The target is the crossover junction endodeoxyribonuclease RuvC from the Bacteroidota/Chlorobiota group.

Target sequence: MRILGVDPGTLITGYGVIDHENGRLSLVDYGVIRMHASDTLPRRLEKIYTGLERVIESTAPDEFAIESAFYSKNVQSTLKLGHARGVAILAAVLRQIPTAEYAPREIKQAVTGNGGATKEQVEYMVMAMLKMDRNEHLMDATDALAAAICHSTRALRPQRGGRNWENFIAEHPEKVVVRKKK

Starting minibinder: DKEEEKEFKKNIKKNMKFLKKLLKKKKGNLALKLTPEEAAENWQDLMAFQEEDPDDFVIEIDEDGNKLLYLEQ

All structures and binding outcomes here were computed, and none was checked by experiment.

The first design, E4Q/N11H, came out level with the start in the prediction. In the binder's first helix, Q4 reached target Q159, where E4 had no lasting partner. N11 had only grazed target G161, while H11 lay along G161 to R163 and hydrogen-bonded to the R163 backbone. Binder N15 lost its own bond to that backbone, which may have offset the gains. The start remained the reference, the best design so far and the base for further swaps.

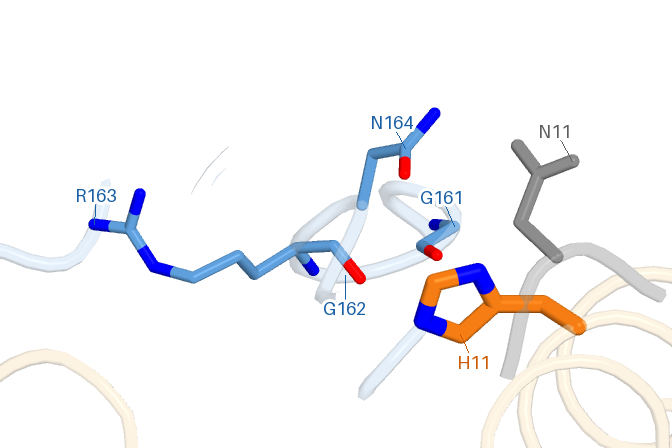
N11H beside target G161 to N164, with the old side chain in gray, the new in orange and target residues in blue. Here and below, any dashes link polar atoms that lie close in one sampled model; only those that persist from model to model count as bonds in the text.

D64K made no real difference by the score. The swap cost this binder loop a backbone hydrogen bond to target Y124, which apparently contributed little, and it was not kept.

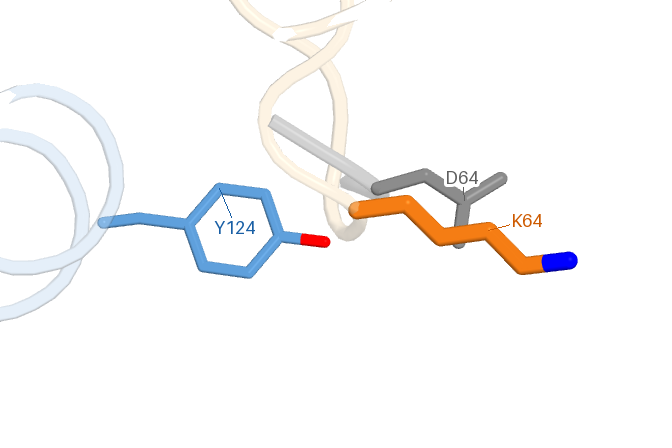
D64K near target Y124.

A31L/D45E was predicted to impair binding and was dropped. Binder A31, in the first strand, had paired backbones with target V177 and rested against R179. D45, in the binder's second helix, had hydrogen-bonded to target W165 and the R163 backbone. The variant could not be placed reliably. Leucine may have crowded the strand, or the longer glutamate may have overshot its partners.

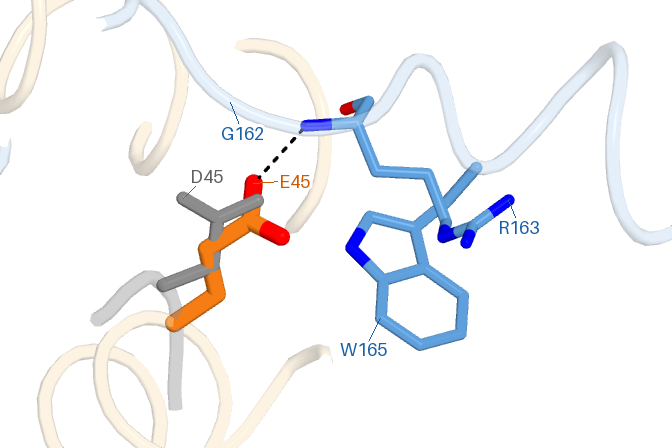
D45E with target G162, R163 and W165.

With F8Q/L68E, predicted binding hardly moved, and the reference stood. Q8 kept the phenylalanine's contact with target P158, touched Q159 and hydrogen-bonded to the P158 and R160 backbones. In the binder's third strand, E68 gave up a faint contact with target V177. The new hydrogen bonds may have done little more than replace bonds to water.

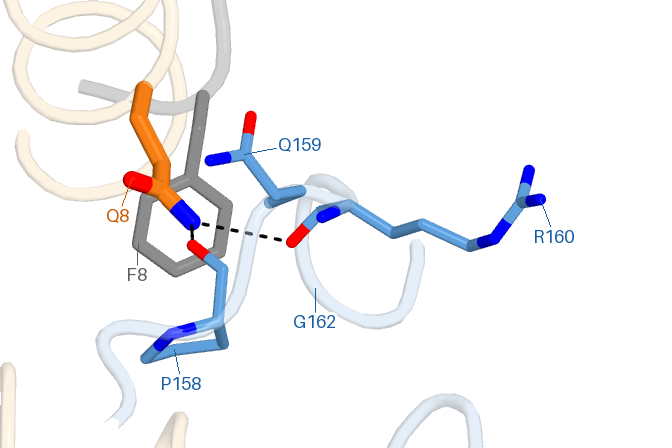
F8Q alongside target P158, Q159, R160 and G162.

E60D was neutral in the prediction and was set aside. Neither acid at this position in the binder's second strand made lasting contact with the target, so shortening it probably had little to disturb.

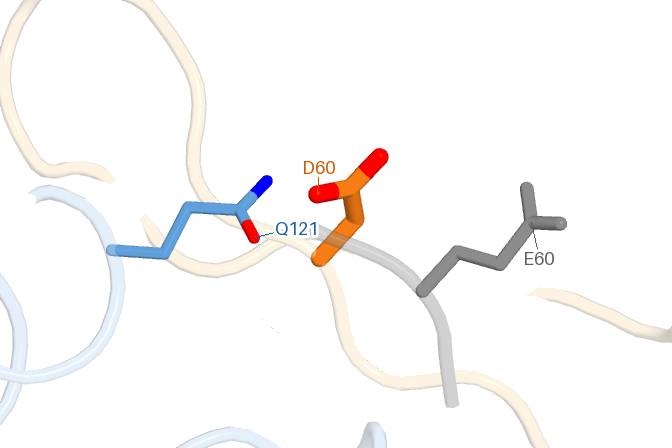
E60D and target Q121.

The F18N/L19A design came out behind in the prediction and was discarded. In the binder's first helix, F18 had leaned on target E166 and L19 on W165. No dependable pose emerged, but both swaps removed hydrophobic bulk, which could have loosened the interface or the binder's own fold.

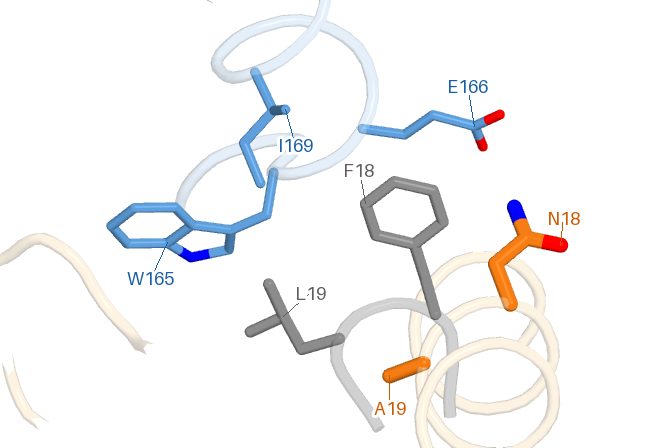
F18N and L19A with target W165, E166 and I169.

N11T/Q50S roughly tied with the reference by the score and was not adopted. T11, like the asparagine, only skimmed the target loop around G162. In the binder's second helix, the short S50 lost the hydrogen bond to target Q109, suggesting that this bond was dispensable.

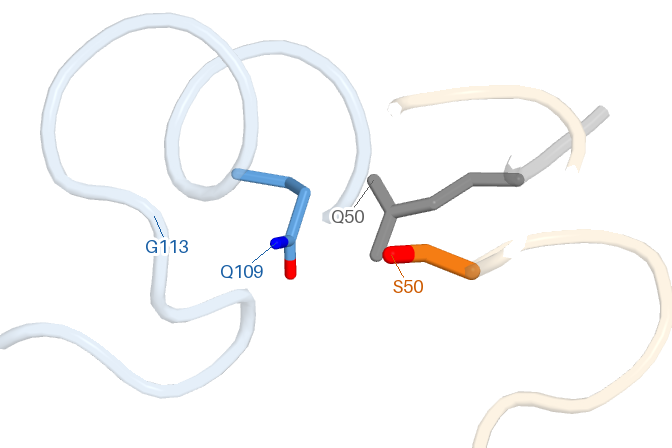
Q50S near target Q109 and G113.

W43F left the predicted stability of the complex about the same, so the reference kept its tryptophan. In the binder's second helix, W43 had touched target M129 and T153 and hydrogen-bonded to the A110 backbone. Phenylalanine lacks the ring NH for that bond but still sat against A110 and T153, so an aromatic ring seemed to be enough.

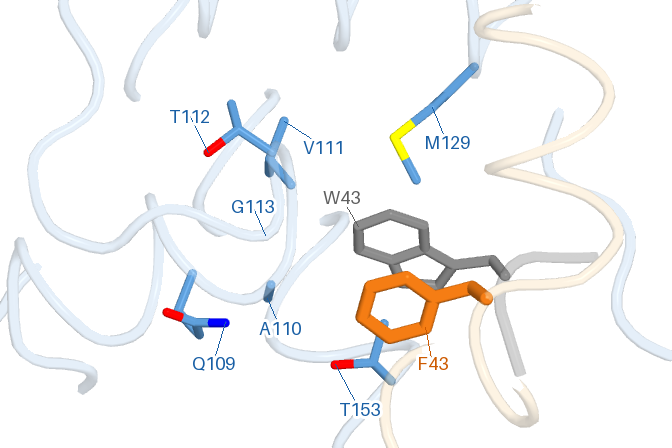
W43F among target Q109 to G113, M129 and T153.

N15L/Q50H was inferior by the score and went no further. Binder N15 had hydrogen-bonded to the target backbone at R163 and W165, which a leucine side chain cannot do, and binder Q50 had bonded to target Q109. The new pose was uncertain. Since position 50 had tolerated serine, N15L was the likelier cause, although histidine could have brought problems of its own.

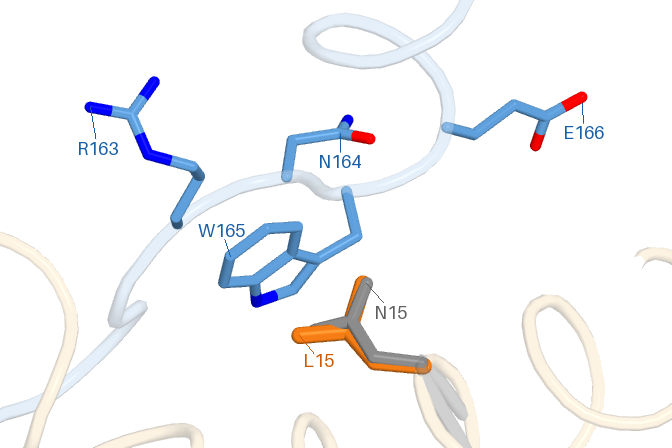
N15L beside target R163 to E166.

E41D was predicted to stabilize the complex and became the reference. In the binder's second helix, E41 had only brushed target R163, whereas the shorter D41 formed a salt bridge with R157. The pose also shifted: binder N11 met target G162 and binder A40 met target R154, while binder W43 and L46 lost touch with target T153 and W165, respectively. The benefit may have come from this reseating as much as from the charge pair.

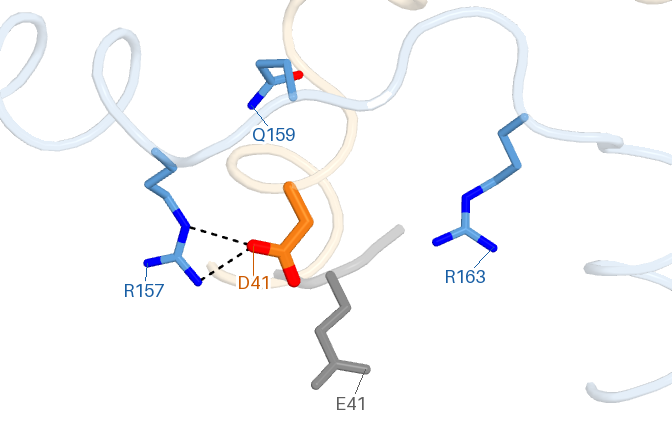
E41D with target R157, Q159 and R163.

F8Y/K67Q came out ahead in the prediction, and both swaps were carried forward. The ring at binder position 8 moved from target G162 to G161. In the third strand, binder K67 had by then formed a salt bridge with target E106, which Q67 traded for a hydrogen bond to the T112 backbone. The pose shifted again, bringing binder A39 and A40 against target M125 and A128. This design alone could not separate the two swaps.

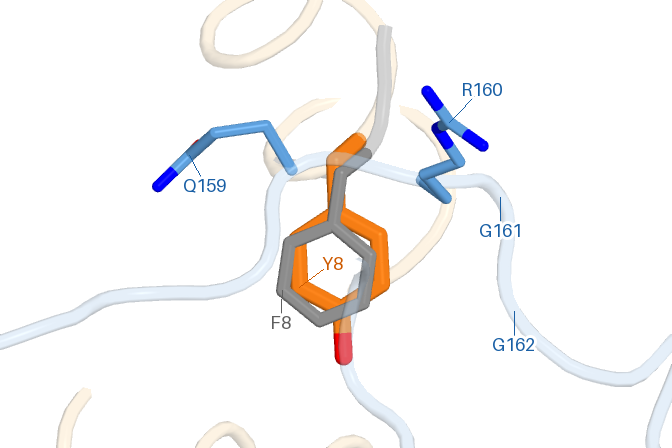
F8Y alongside target Q159 to G162.

L34S/D41S was predicted to destabilize the complex severely and was rejected. L34, in the binder's first strand, had nestled against target W165 and F168, and binder D41 had been paired with target K131 in the latest pose. The variant found no trustworthy placement. Serine offers neither a greasy surface for aromatic rings nor a charge for lysine, so either loss could have mattered.

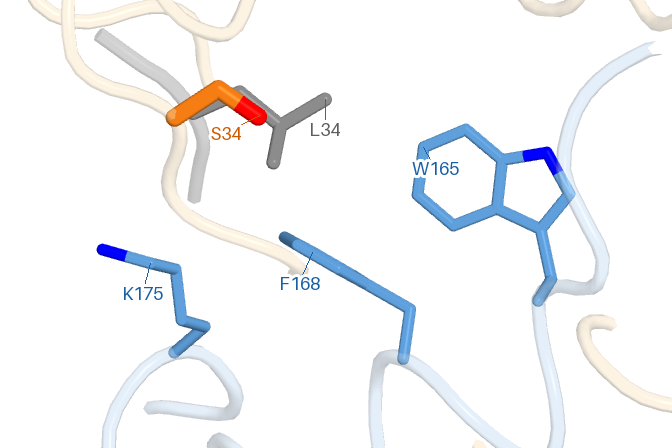
L34S with target W165, F168 and K175.

By the score, N29E/M47R was superior, and it took over as the reference. Binder M47, in the second helix, had scarcely reached the target. R47 hydrogen-bonded to the backbones of target Q109, A110 and V111 and lay against T112 and G113. A target helix ends there, and its exposed carbonyls should suit arginine's positively charged donors. In a binder loop, E29 kept the backbone pairing with target R179 but lost a bond to K181. The contacts pointed toward arginine, though it was never tested alone.

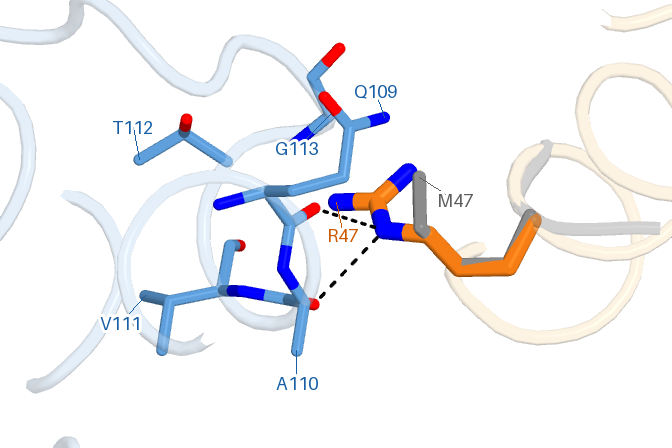
M47R next to target Q109 to G113.

E4A/W43F/L68Y was predicted to improve binding, and all three swaps joined the reference. Binder A4 settled against target Q159 and binder Y68 against target V177, where both earlier contacts had been marginal. F43 retained the tryptophan's contacts with target L25, M129 and T153 but lost L156. W43F alone had been neutral on an earlier reference, so the other swaps may have supplied the gain.

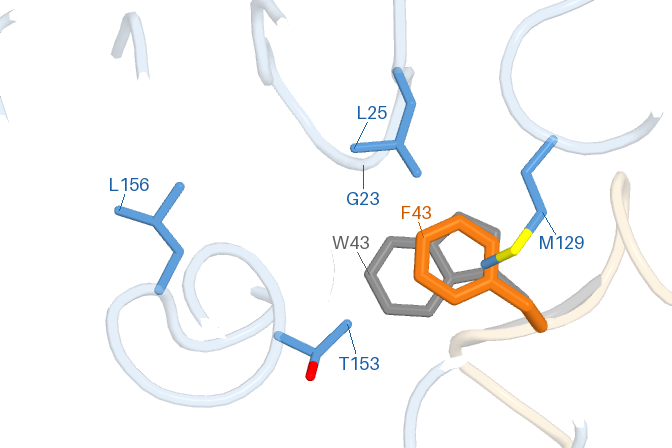
W43F among target G23, L25, M129, T153 and L156.

K33N/L46K fell far behind in the prediction and was not retained. Binder K33, in the first strand, had paired backbones with target K175 and lain across V177, while binder L46 had touched target W165. With no reliable pose, the cause was unclear. Asparagine may have weakened the strand, or lysine may have put a charge into a hydrophobic cluster.

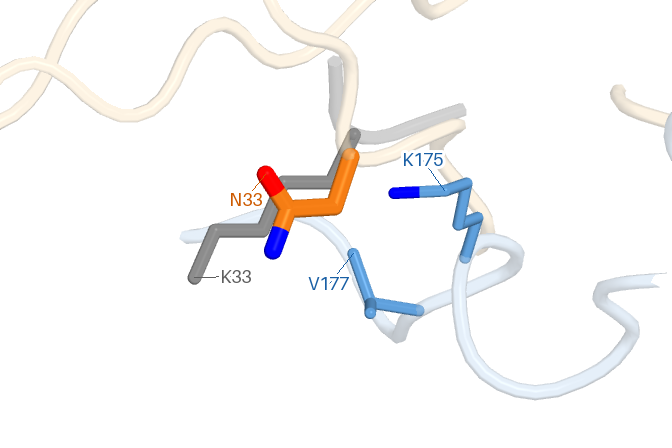
K33N with target K175 and V177.

F43D/D45A/I61N was greatly inferior by the score, leaving the reference in place. Its pose was unresolved, but each swap had a plausible cost. Binder D43 brought a charge to the patch formed by target L25, M129 and T153. Binder A45 lacked the carboxylate for bonding to target R163 and W165. Binder N61 replaced a hydrophobic second-strand residue that had rested on target T112 and Q121.

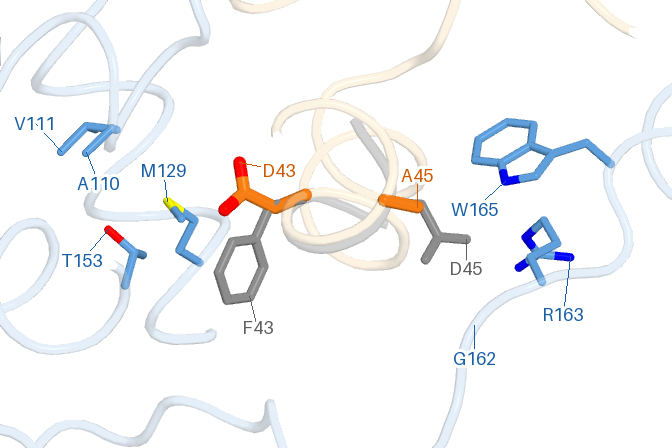
F43D and D45A with target A110, V111, M129, T153, G162, R163 and W165.

Y8F left predicted binding essentially unchanged, and tyrosine stayed. Both rings touched target P158 and G161, and phenylalanine also reached G162. The hydroxyl therefore seemed unimportant here, hinting that K67Q had mattered more in the earlier F8Y/K67Q pair.

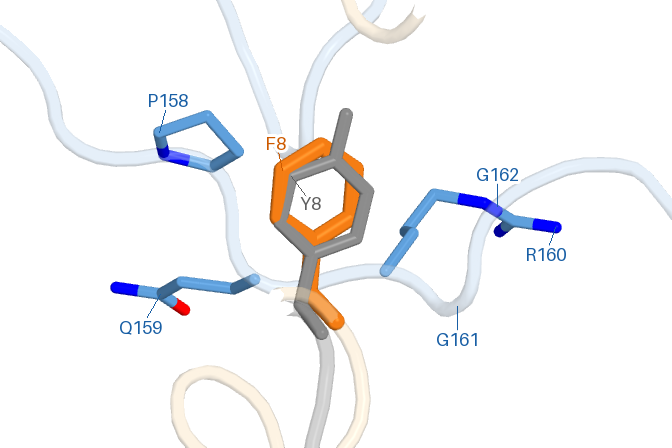
Y8F beside target P158 to G162.

The best design overall carried E4A/F8Y/N29E/E41D/W43F/M47R/K67Q/L68Y. It came out far ahead of the start in the prediction, with a confidently modelled interface.

Final sequence: DKEAEKEYKKNIKKNMKFLKKLLKKKKGELALKLTPEEAADNFQDLRAFQEEDPDDFVIEIDEDGNQYLYLEQ

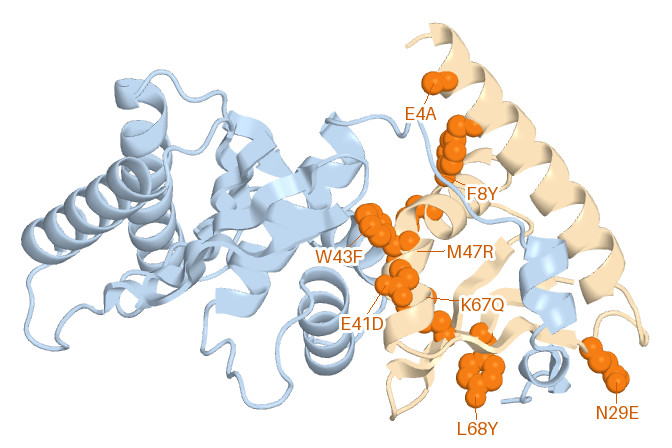
The final complex, with the target in pale blue, the binder in pale orange and side chains that differ from the start as orange spheres.

The predictions favor a binder that surrounds target W165, with hydrophobic side chains at binder positions 32, 34, 46 and 49 and short hydrogen-bonding ones at N15 and D45. Alongside it, binder residues 29 to 33 pair backbones with target K175 to R179. The favored binder also offers an aromatic ring at 43 for the patch around target M129, aspartate rather than glutamate at 41 near basic target residues, and donors such as R47 and Q67 for the backbone of target Q109 to T112.

Binder positions 8, 11, 60 and 64 appear tolerant. The warnings all come from combined swaps, so individual blame is uncertain, but the predictions argue against shrinking the hydrophobic pair at binder 18 and 19, putting polar or charged side chains at 34, 43 or 46, disturbing the paired strand, or replacing N15 or D45.